Side-chain replacements in a nanobody designed against arabinose O-acetyltransferase

The target is arabinose O-acetyltransferase: MIKSEKAKMIAGELFNVYDPELVGERAIARQQVEAFNQLGETNPHKSQQIIKRLFGATGDKIEVHATFRCDYGYNLFVGEDFFANYDCVILDVAPIKIGKHCLLGPKVQIYSVNHPDDPQLRRNGAMGIGKSVNLGDDLWVGGGAIICPGVTLGNNVIVAAGSVVTKSFGDNVVVGGNPARVIREL

The starting nanobody, numbered sequentially along its chain, is: DVQLVESGGGLVQPGGSLRLSCAASGDTSRIKRMGWYRQAPGKQRELVATILDEDFTIYADSVKGRFTISRDNAKNTVYLQMNSLRPEDTAVYYCNALYKEDRYGRGFYWGQGTLVTVSS

Here is the predicted structure of the unmutated complex.
């Protein structure tokens, strides 16, 4: 049985970004994202219904402010009481799991996709490789921070604004800088 | 789990019409969207149409204006009305449902496919 490009993407294997099924899946997410962003503050009940339908999982209480962008939506799983401020971008090519009571500042970026080092693989089908991101409960990510593919953060982690998180960190820390490191314990 | 059963495929002349149906059964309360994909001989599977609700439908450019997706919520059934059919619409048409995934559940279900052949 030949593995589909979608199956490779989800499994973290090298996959073809221009596969027609994947192009269609991103188009579905894009239209939902555009509808959400157009509604903005004018119809909060409908806009939050779009988010609940778009994300793979949410809790009952969720607050996402326009604008928001993602690749698929269905690979993004957030826990109860999730908050994302303006202009967050979450590239959910591989699963991105975020715990309960998490706060994202404005312009936070979370990536679960890389491209190969070899430029021929990038040229030939814009090949990608997924690396999941797992974020614990009670997270606060400062505005403008970037969380890179493959990162795991524990519970009660604060990411200082503007930081670039390239490594995993355990519970009860403040991390910051580019690349981010532990600033202090909580 | 969810089962999807397609029907309504067949042979039709160019310019003709067909109506496909996809009935969902099982634990349908967790379905987030339903839609249609197709795979022509020698080609990769591609999106045809998807429906989230009556006001939010998505069509591939190649079928816009000719195909209409609709949903009967009481029957957990989606339909694809295909008008002005062309030979390039020949394909196996698959129903797809996106199921609400938990950390350990399945995300996507596919029907068995129904063949549509458009030829003189």
């Amino acid at each position: 049985m030949i593995k589909s490009e979608k199956a490779k993407m989800i499994a973290g294997e090298l996959f073809n970004v221009y596969d027609p099924e994947l192009v269609g899946e991103r188009a579905i997410a894009r239209q939902q994202v555009e509808a959400f962003n157009q509604l903005g503050e004018t119809n909060p009940h409908k806009s939050q219904q779009i988010i609940k339908r778009l994300f793979g999982a949410t809790g009952d209480k969720i607050e996402v402010h326009a604008t928001f962008r993602c690749d698929y939506g269905y690979n993004l799983f957030v826990g109860e009481d999730f908050f994302a401020n303006y202009d967050c971008v979450i590239l959910d090519v591989a699963p991105i799991k975020i715990g309960k009571h998490c706060l994202l500042g404005p312009k936070v970026q979370i990536y679960s996709v890389n491209h190969p080092d070899d430029p021929q693989l990038r040229r030939n089908g814009a090949m990608g490789i997924g690396k999941s991101v797992n974020l614990g409960d009670d997270l606060w990510v400062g505005g403008g921070a970037i969380i890179c593919p493959g990162v795991t953060l524990g519970n009660n982690v604060i990411v200082a604004a503007g930081s670039v998180v390239t490594k995993s960190f355990g519970d009860n820390v403040v991390v910051g800088g580019n690349p981010a490191r532990v600033i202090r314990e909580l | 789990d969810v089962q999807l059963v397609e029907s309504g495929g067949g042979l039709v002349q160019p310019g003709g019409s067909l109506r496909l149906s996809c009935a969902a059964s099982g634990d349908t309360s967790r379905i987030k969207r339903m839609g249609w994909y197709r795979q022509a001989p020698g080609k990769q599977r591609e999106l045809v149409a998807t429906i989230l609700d009556e006001d939010f439908t998505i069509y591939a450019d190649s079928v816009k204006g000719r195909f209409t997706i609709s949903r009967d919520n009481a029957k957990n059934t989606v339909y694809l009305q295909m008008n002005s059919l062309r030979p390039e619409d020949t394909a196996v048409y698959y129903c797809n449902a996106l199921y609400k995934e938990d950390r350990y559940g399945r995300g996507f279900y596919w029907g068995q496919g129904t063949l549509v052949t458009v030829s003189s």

All structures here are computed rather than measured, so every effect on binding is a prediction.

The first variant combines L52Q in CDR2 with F108L in CDR3 and is predicted to weaken binding greatly. In the starting design, which serves as the reference, binder Leu52 rests against target Gln32 and Arg53, and binder Phe108 against target Lys6 and Tyr74. The variant cannot be placed reliably on the target, so its contacts are unknown. The cause of the loss is unclear, and the effects of the two replacements cannot be separated.

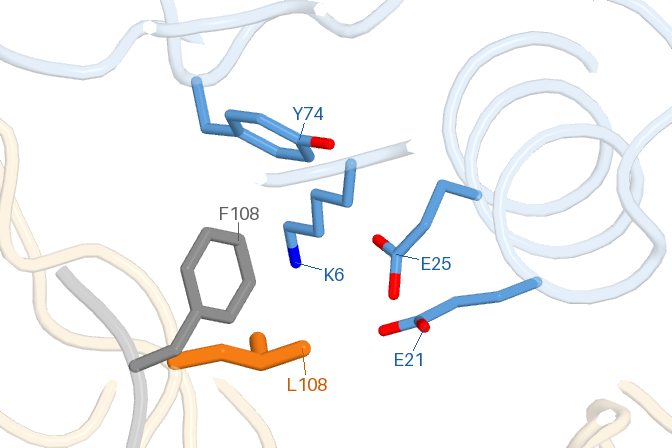
F108L overlaid on the reference pose near target Lys6, Glu21, Glu25 and Tyr74, with the old side chain gray, the new one orange and target residues blue. Each close-up shows one of several predicted models, with close polar atoms joined by dashes; the text counts only contacts that most of the models share.

With L98Q alone, predicted affinity is much lower. Leu98 in the binder's CDR3 lies against the ring of Tyr74 in a target loop, whereas the glutamine variant has no dependable binding geometry. An amide is costly to remove from water unless it finds hydrogen-bond partners, so it probably suits this aromatic surface less well than leucine does.

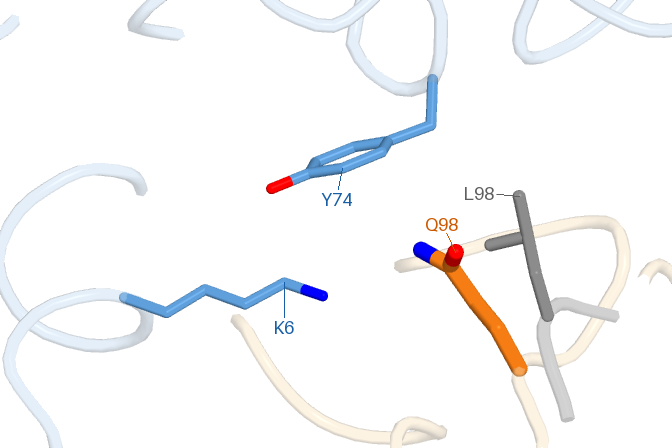
L98Q beside target Lys6 and Tyr74.

The CDR1 replacement R33I makes the modelled interface deteriorate sharply. Binder Arg33 forms a salt bridge with target Glu25 and leans on target Ile28, both in a helix. Isoleucine could offer nonpolar contact but has neither the charge nor the reach of arginine. The variant's placement is uncertain, so this explanation rests on the reference structure alone.

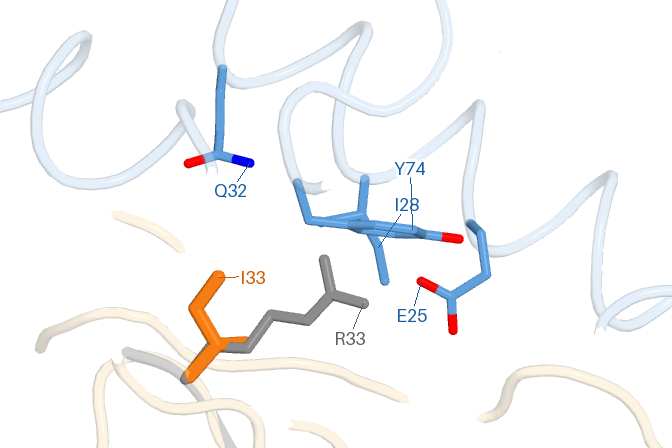
R33I overlaid on the reference pose, with target Glu25, Ile28, Gln32 and Tyr74.

R33K, at the same position, is also predicted to weaken binding greatly. Lysine could in principle pair with target Glu25, yet no well-defined complex emerges. Positive charge alone therefore appears insufficient. The longer reach of arginine and its flat guanidinium group, which can donate several hydrogen bonds, may be what fits here.

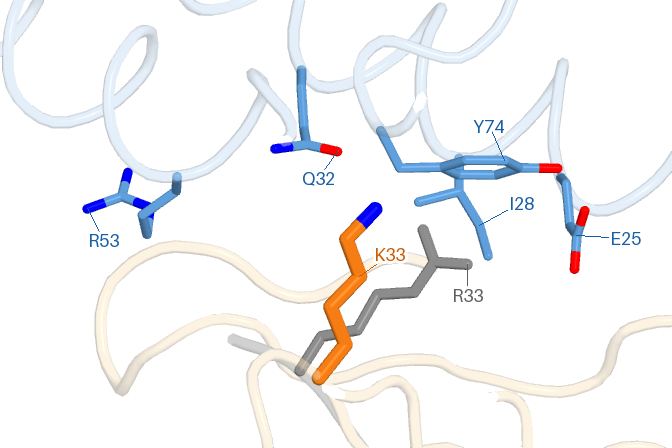
R33K among target Glu25, Ile28, Gln32, Arg53 and Tyr74.

Pairing R33S with T50V in CDR2 gives a much lower predicted affinity. Binder Arg33 and Thr50 both contact target Ile28 in the reference, while the variant has no reliable orientation. Serine is too short to reproduce the arginine contacts, and valine replaces the threonine hydroxyl with a methyl group. The earlier variants suggest that losing Arg33 could suffice, leaving the effect of T50V unknown.

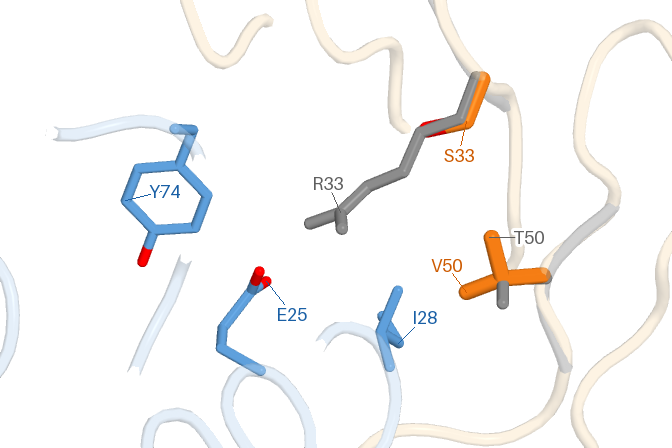
R33S and T50V overlaid on the reference pose near target Glu25, Ile28 and Tyr74.

When F56Y and T57A are made together in CDR2, the modelled interface deteriorates severely. Binder Phe56 lies across target Gln31 and Gln32, while binder Thr57 only grazes Gln31. The added tyrosine hydroxyl may be hard to accommodate, or alanine may alter the local backbone, but without a trustworthy model of the complex neither possibility can be checked.

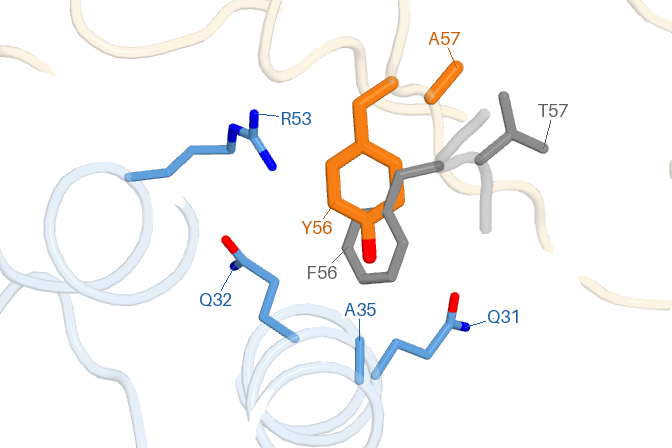
F56Y and T57A with target Gln31, Gln32, Ala35 and Arg53.

A variant carrying R33I and F56Q is predicted to bind far more weakly. It removes both the arginine that pairs with target Glu25 and the ring that covers target Gln31 and Gln32, and its position on the target is unresolved. Because R33I alone is already strongly unfavorable, this says little about glutamine at binder position 56.

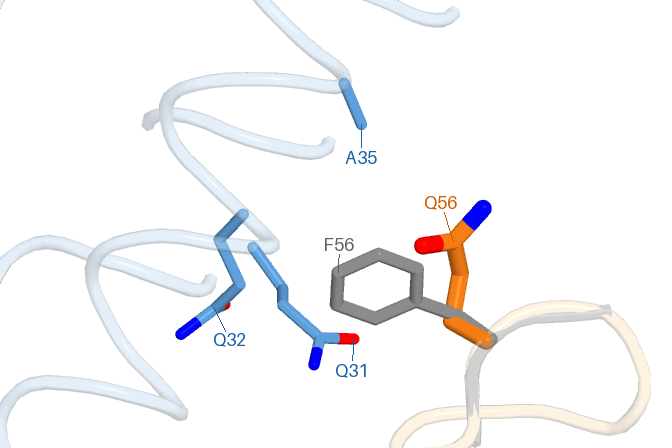
F56Q overlaid on the reference pose beside target Gln31, Gln32 and Ala35.

The combination of I58V in CDR2 and R106Y in CDR3 is predicted to strengthen binding greatly. Binder Val58 keeps the isoleucine's contacts with target Ile28 and Gln31 and adds Ala27. Binder Arg106 has no consistent partner, whereas Tyr106 settles against target Tyr74 and Phe77 and hydrogen-bonds to Asn75. Nearby, binder Lys100 and Arg103 gain hydrogen bonds to the backbone of target Gly56 and Val78, respectively, and Arg103 meets target Ala57. Binder Lys32 loses its bond to the backbone of target Lys52. Closer engagement of CDR3 with an aromatic patch is a plausible explanation, although neither replacement is tested alone. Both are carried forward in the new reference.

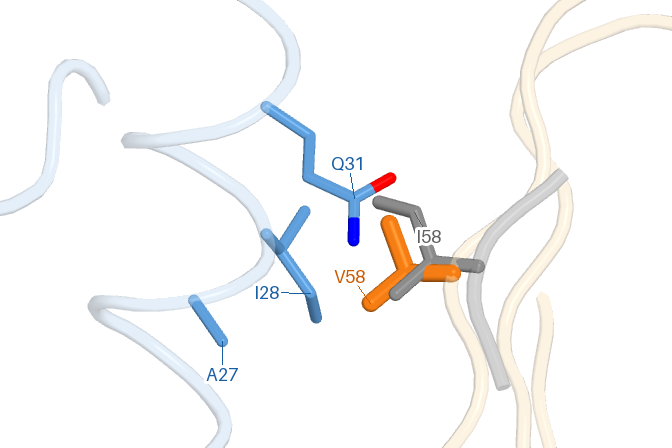
I58V next to target Ala27, Ile28 and Gln31.

Against this reference, Y106P leaves predicted affinity essentially unchanged. Proline retains contact with target Tyr74 but gives up Phe77 and Asn75, and the recently gained contacts of binder Lys100 and Arg103 disappear. New packing may compensate, with binder Lys32, Tyr37 and Phe56 meeting target Arg53, Glu21 and Ile50, respectively. An aromatic ring thus seems dispensable at position 106, though the reference keeps tyrosine.

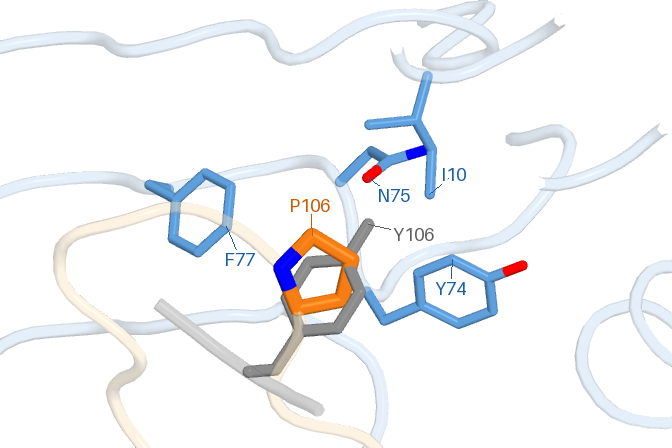
Y106P with target Ile10, Tyr74, Asn75 and Phe77.

With the CDR3 replacements L98T and Y104F, predicted affinity is far lower. The shorter Thr98 loses the leucine's contact with target Tyr74, while binder Phe104 still lies against target Phe77 and Lys97, as the tyrosine does. Binder Arg103 also loses its bond to the backbone of target Val78. Taken with L98Q, this points toward position 98, although a role for the Tyr104 hydroxyl cannot be excluded.

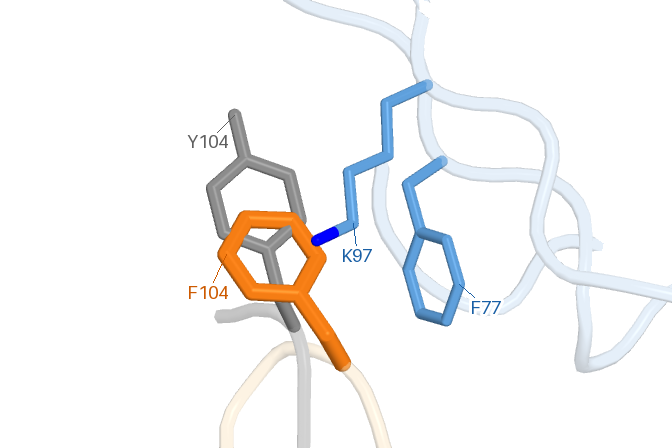
Y104F beside target Phe77 and Lys97.

Introducing L52N in CDR2 with G105S in CDR3 improves the modelled interface. Binder Asn52 only brushes target Gln32 and Arg53, where leucine makes fuller contact, and binder Ser105 lightly touches target Phe77, where glycine has no steady partner. Elsewhere, binder Glu54 now lies against target Arg53 and forms a salt bridge with it, and binder Tyr37 meets target Gly24. Binder Arg103 and Phe108 lose contact with target Ala57 and Tyr74, respectively. The benefit may be indirect, arising from the new charge pair, and cannot be assigned to either replacement. This variant becomes the reference.

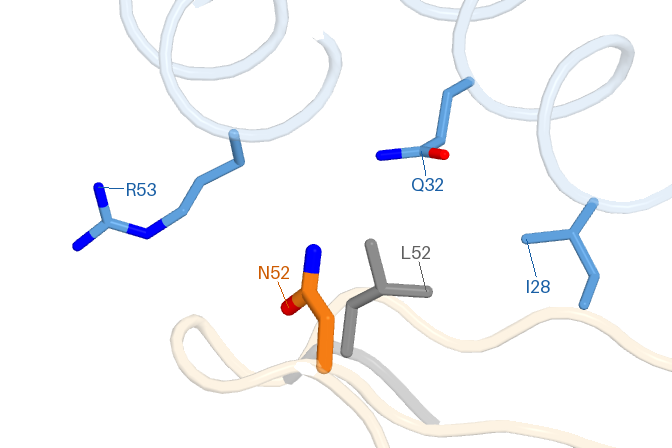
L52N near target Ile28, Gln32 and Arg53.

F108A in CDR3 is predicted to strengthen binding. Binder Phe108 sits against target Lys6 and Glu25 in the reference, whereas alanine makes only marginal contact with Lys6 and Glu21. Binder Lys32 gains a hydrogen bond to the backbone of target Phe55. However, target Glu25 loses its salt bridge to binder Arg33 and its hydrogen bond to binder Tyr37, and binder Tyr106 loses a backbone hydrogen bond with target Lys6. These contacts do not readily explain the gain, although a bulky ring may be poorly suited to such charged surroundings. The replacement joins the reference.

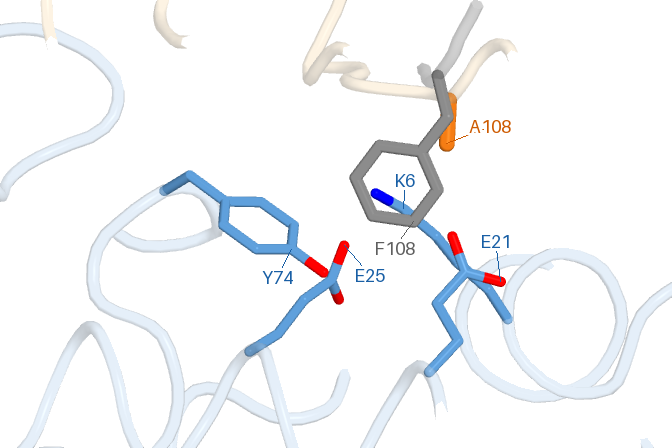
F108A among target Lys6, Glu21, Glu25 and Tyr74.

Y59R in CDR2 together with R103Y in CDR3 makes no appreciable difference to predicted affinity. Binder residue 59 bonds to target Gln31 through its backbone, which arginine does just as tyrosine does. Binder residue 103 trades a glancing contact with target Phe77 for packing against Ala57. Binder Lys100 gains a bond to the backbone of target Gly56, while binder Lys32 loses its bond to target Phe55. Neither replacement is retained.

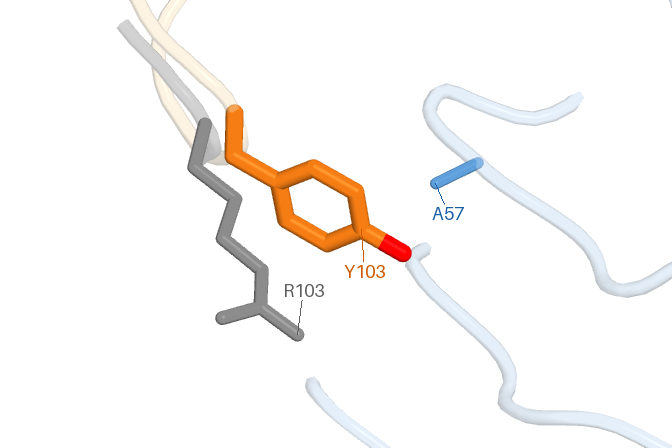
R103Y, from the paired variant, beside target Ala57.

Combining E54M in CDR2 with Y106W in CDR3 is predicted to weaken binding greatly. Binder Met54 lies against target Ile50 and Arg53 but cannot form the glutamate's salt bridge. Binder Trp106 contacts target Tyr74 and bonds to its backbone, giving up the tyrosine's contacts with Gly56 and Phe77. Binder Arg33 regains its salt bridge with target Glu25 and binder Asn52 meets target Ile28, while binder Lys32, Tyr37 and Gln44 lose contacts with target Phe55, Gly24 and Pro20, respectively. The missing charge, the larger ring or both could be responsible, and neither replacement is kept.

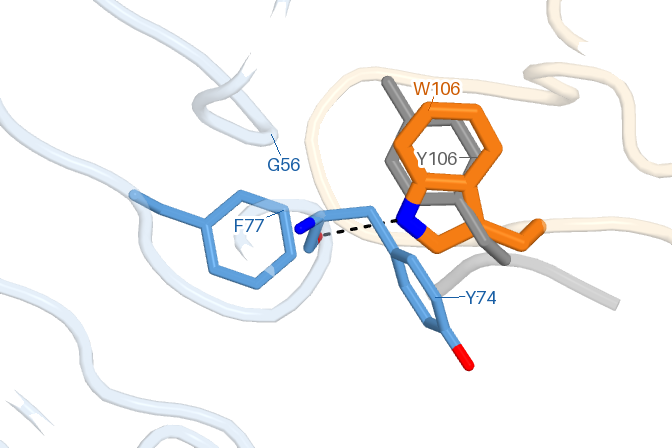
Y106W with target Gly56, Tyr74 and Phe77.

With R103Y alone, the modelled interface is about as favorable as that of the reference. Binder Tyr103 again meets target Ala57, and a hydrogen bond is again gained by binder Lys100 and lost by Lys32. That exchange therefore follows from R103Y, with gains and losses that apparently cancel, and Y59R seems to contribute little. The reference is unchanged.

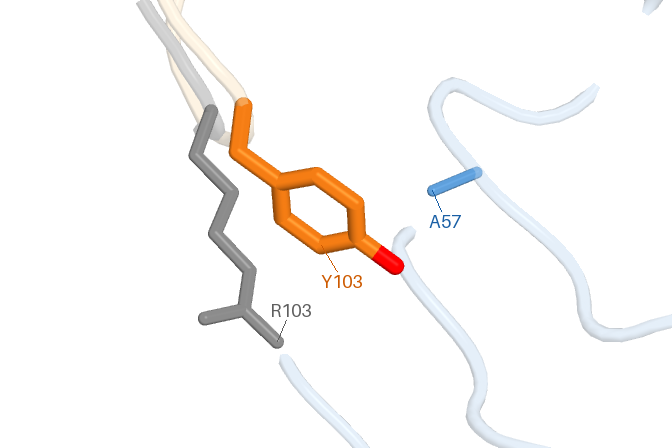
R103Y as a single replacement beside target Ala57.

The best design carries L52N, I58V, G105S, R106Y and F108A. Its interface is modelled with confidence, and its predicted affinity is far higher than that of the starting nanobody. Its sequence is: DVQLVESGGGLVQPGGSLRLSCAASGDTSRIKRMGWYRQAPGKQRELVATINDEDFTVYADSVKGRFTISRDNAKNTVYLQMNSLRPEDTAVYYCNALYKEDRYSYGAYWGQGTLVTVSS

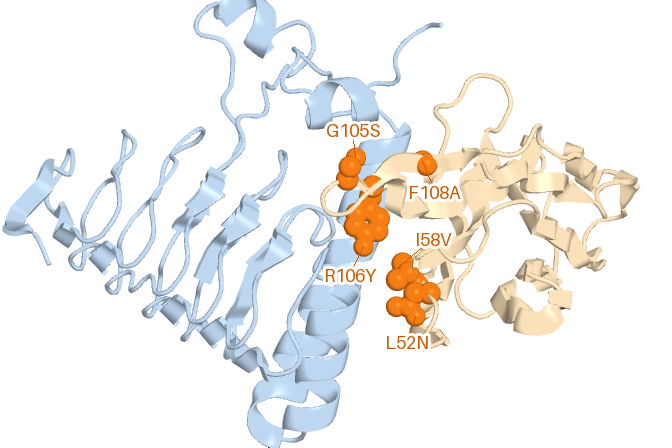
The final complex, with the target pale blue, the binder pale orange and the side chains that differ from the start as orange spheres.

Along the target helix bearing Ile28 and Gln31, the predictions favor a largely nonpolar binder surface of Leu47, Thr50, Phe56 and Val58, together with Arg33. Every variant lacking that arginine fares poorly, although its salt bridge is absent from the final model. Acidic side chains at binder positions 53 and 54 pair with target Arg53, while binder Lys32 bonds to the nearby backbone. The target's aromatic patch at Tyr74 and Phe77 is covered by binder Leu98 and tyrosines at 104 and 106, with proline also tolerated at 106. Alanine is preferred to phenylalanine at binder position 108, and positions 59 and 103 accept the replacements tried. The predictions argue against replacing Arg33 or placing a polar side chain at 98 and, less certainly because the changes come in pairs, against altering Phe56, removing the charge at 54 or enlarging 106 to tryptophan.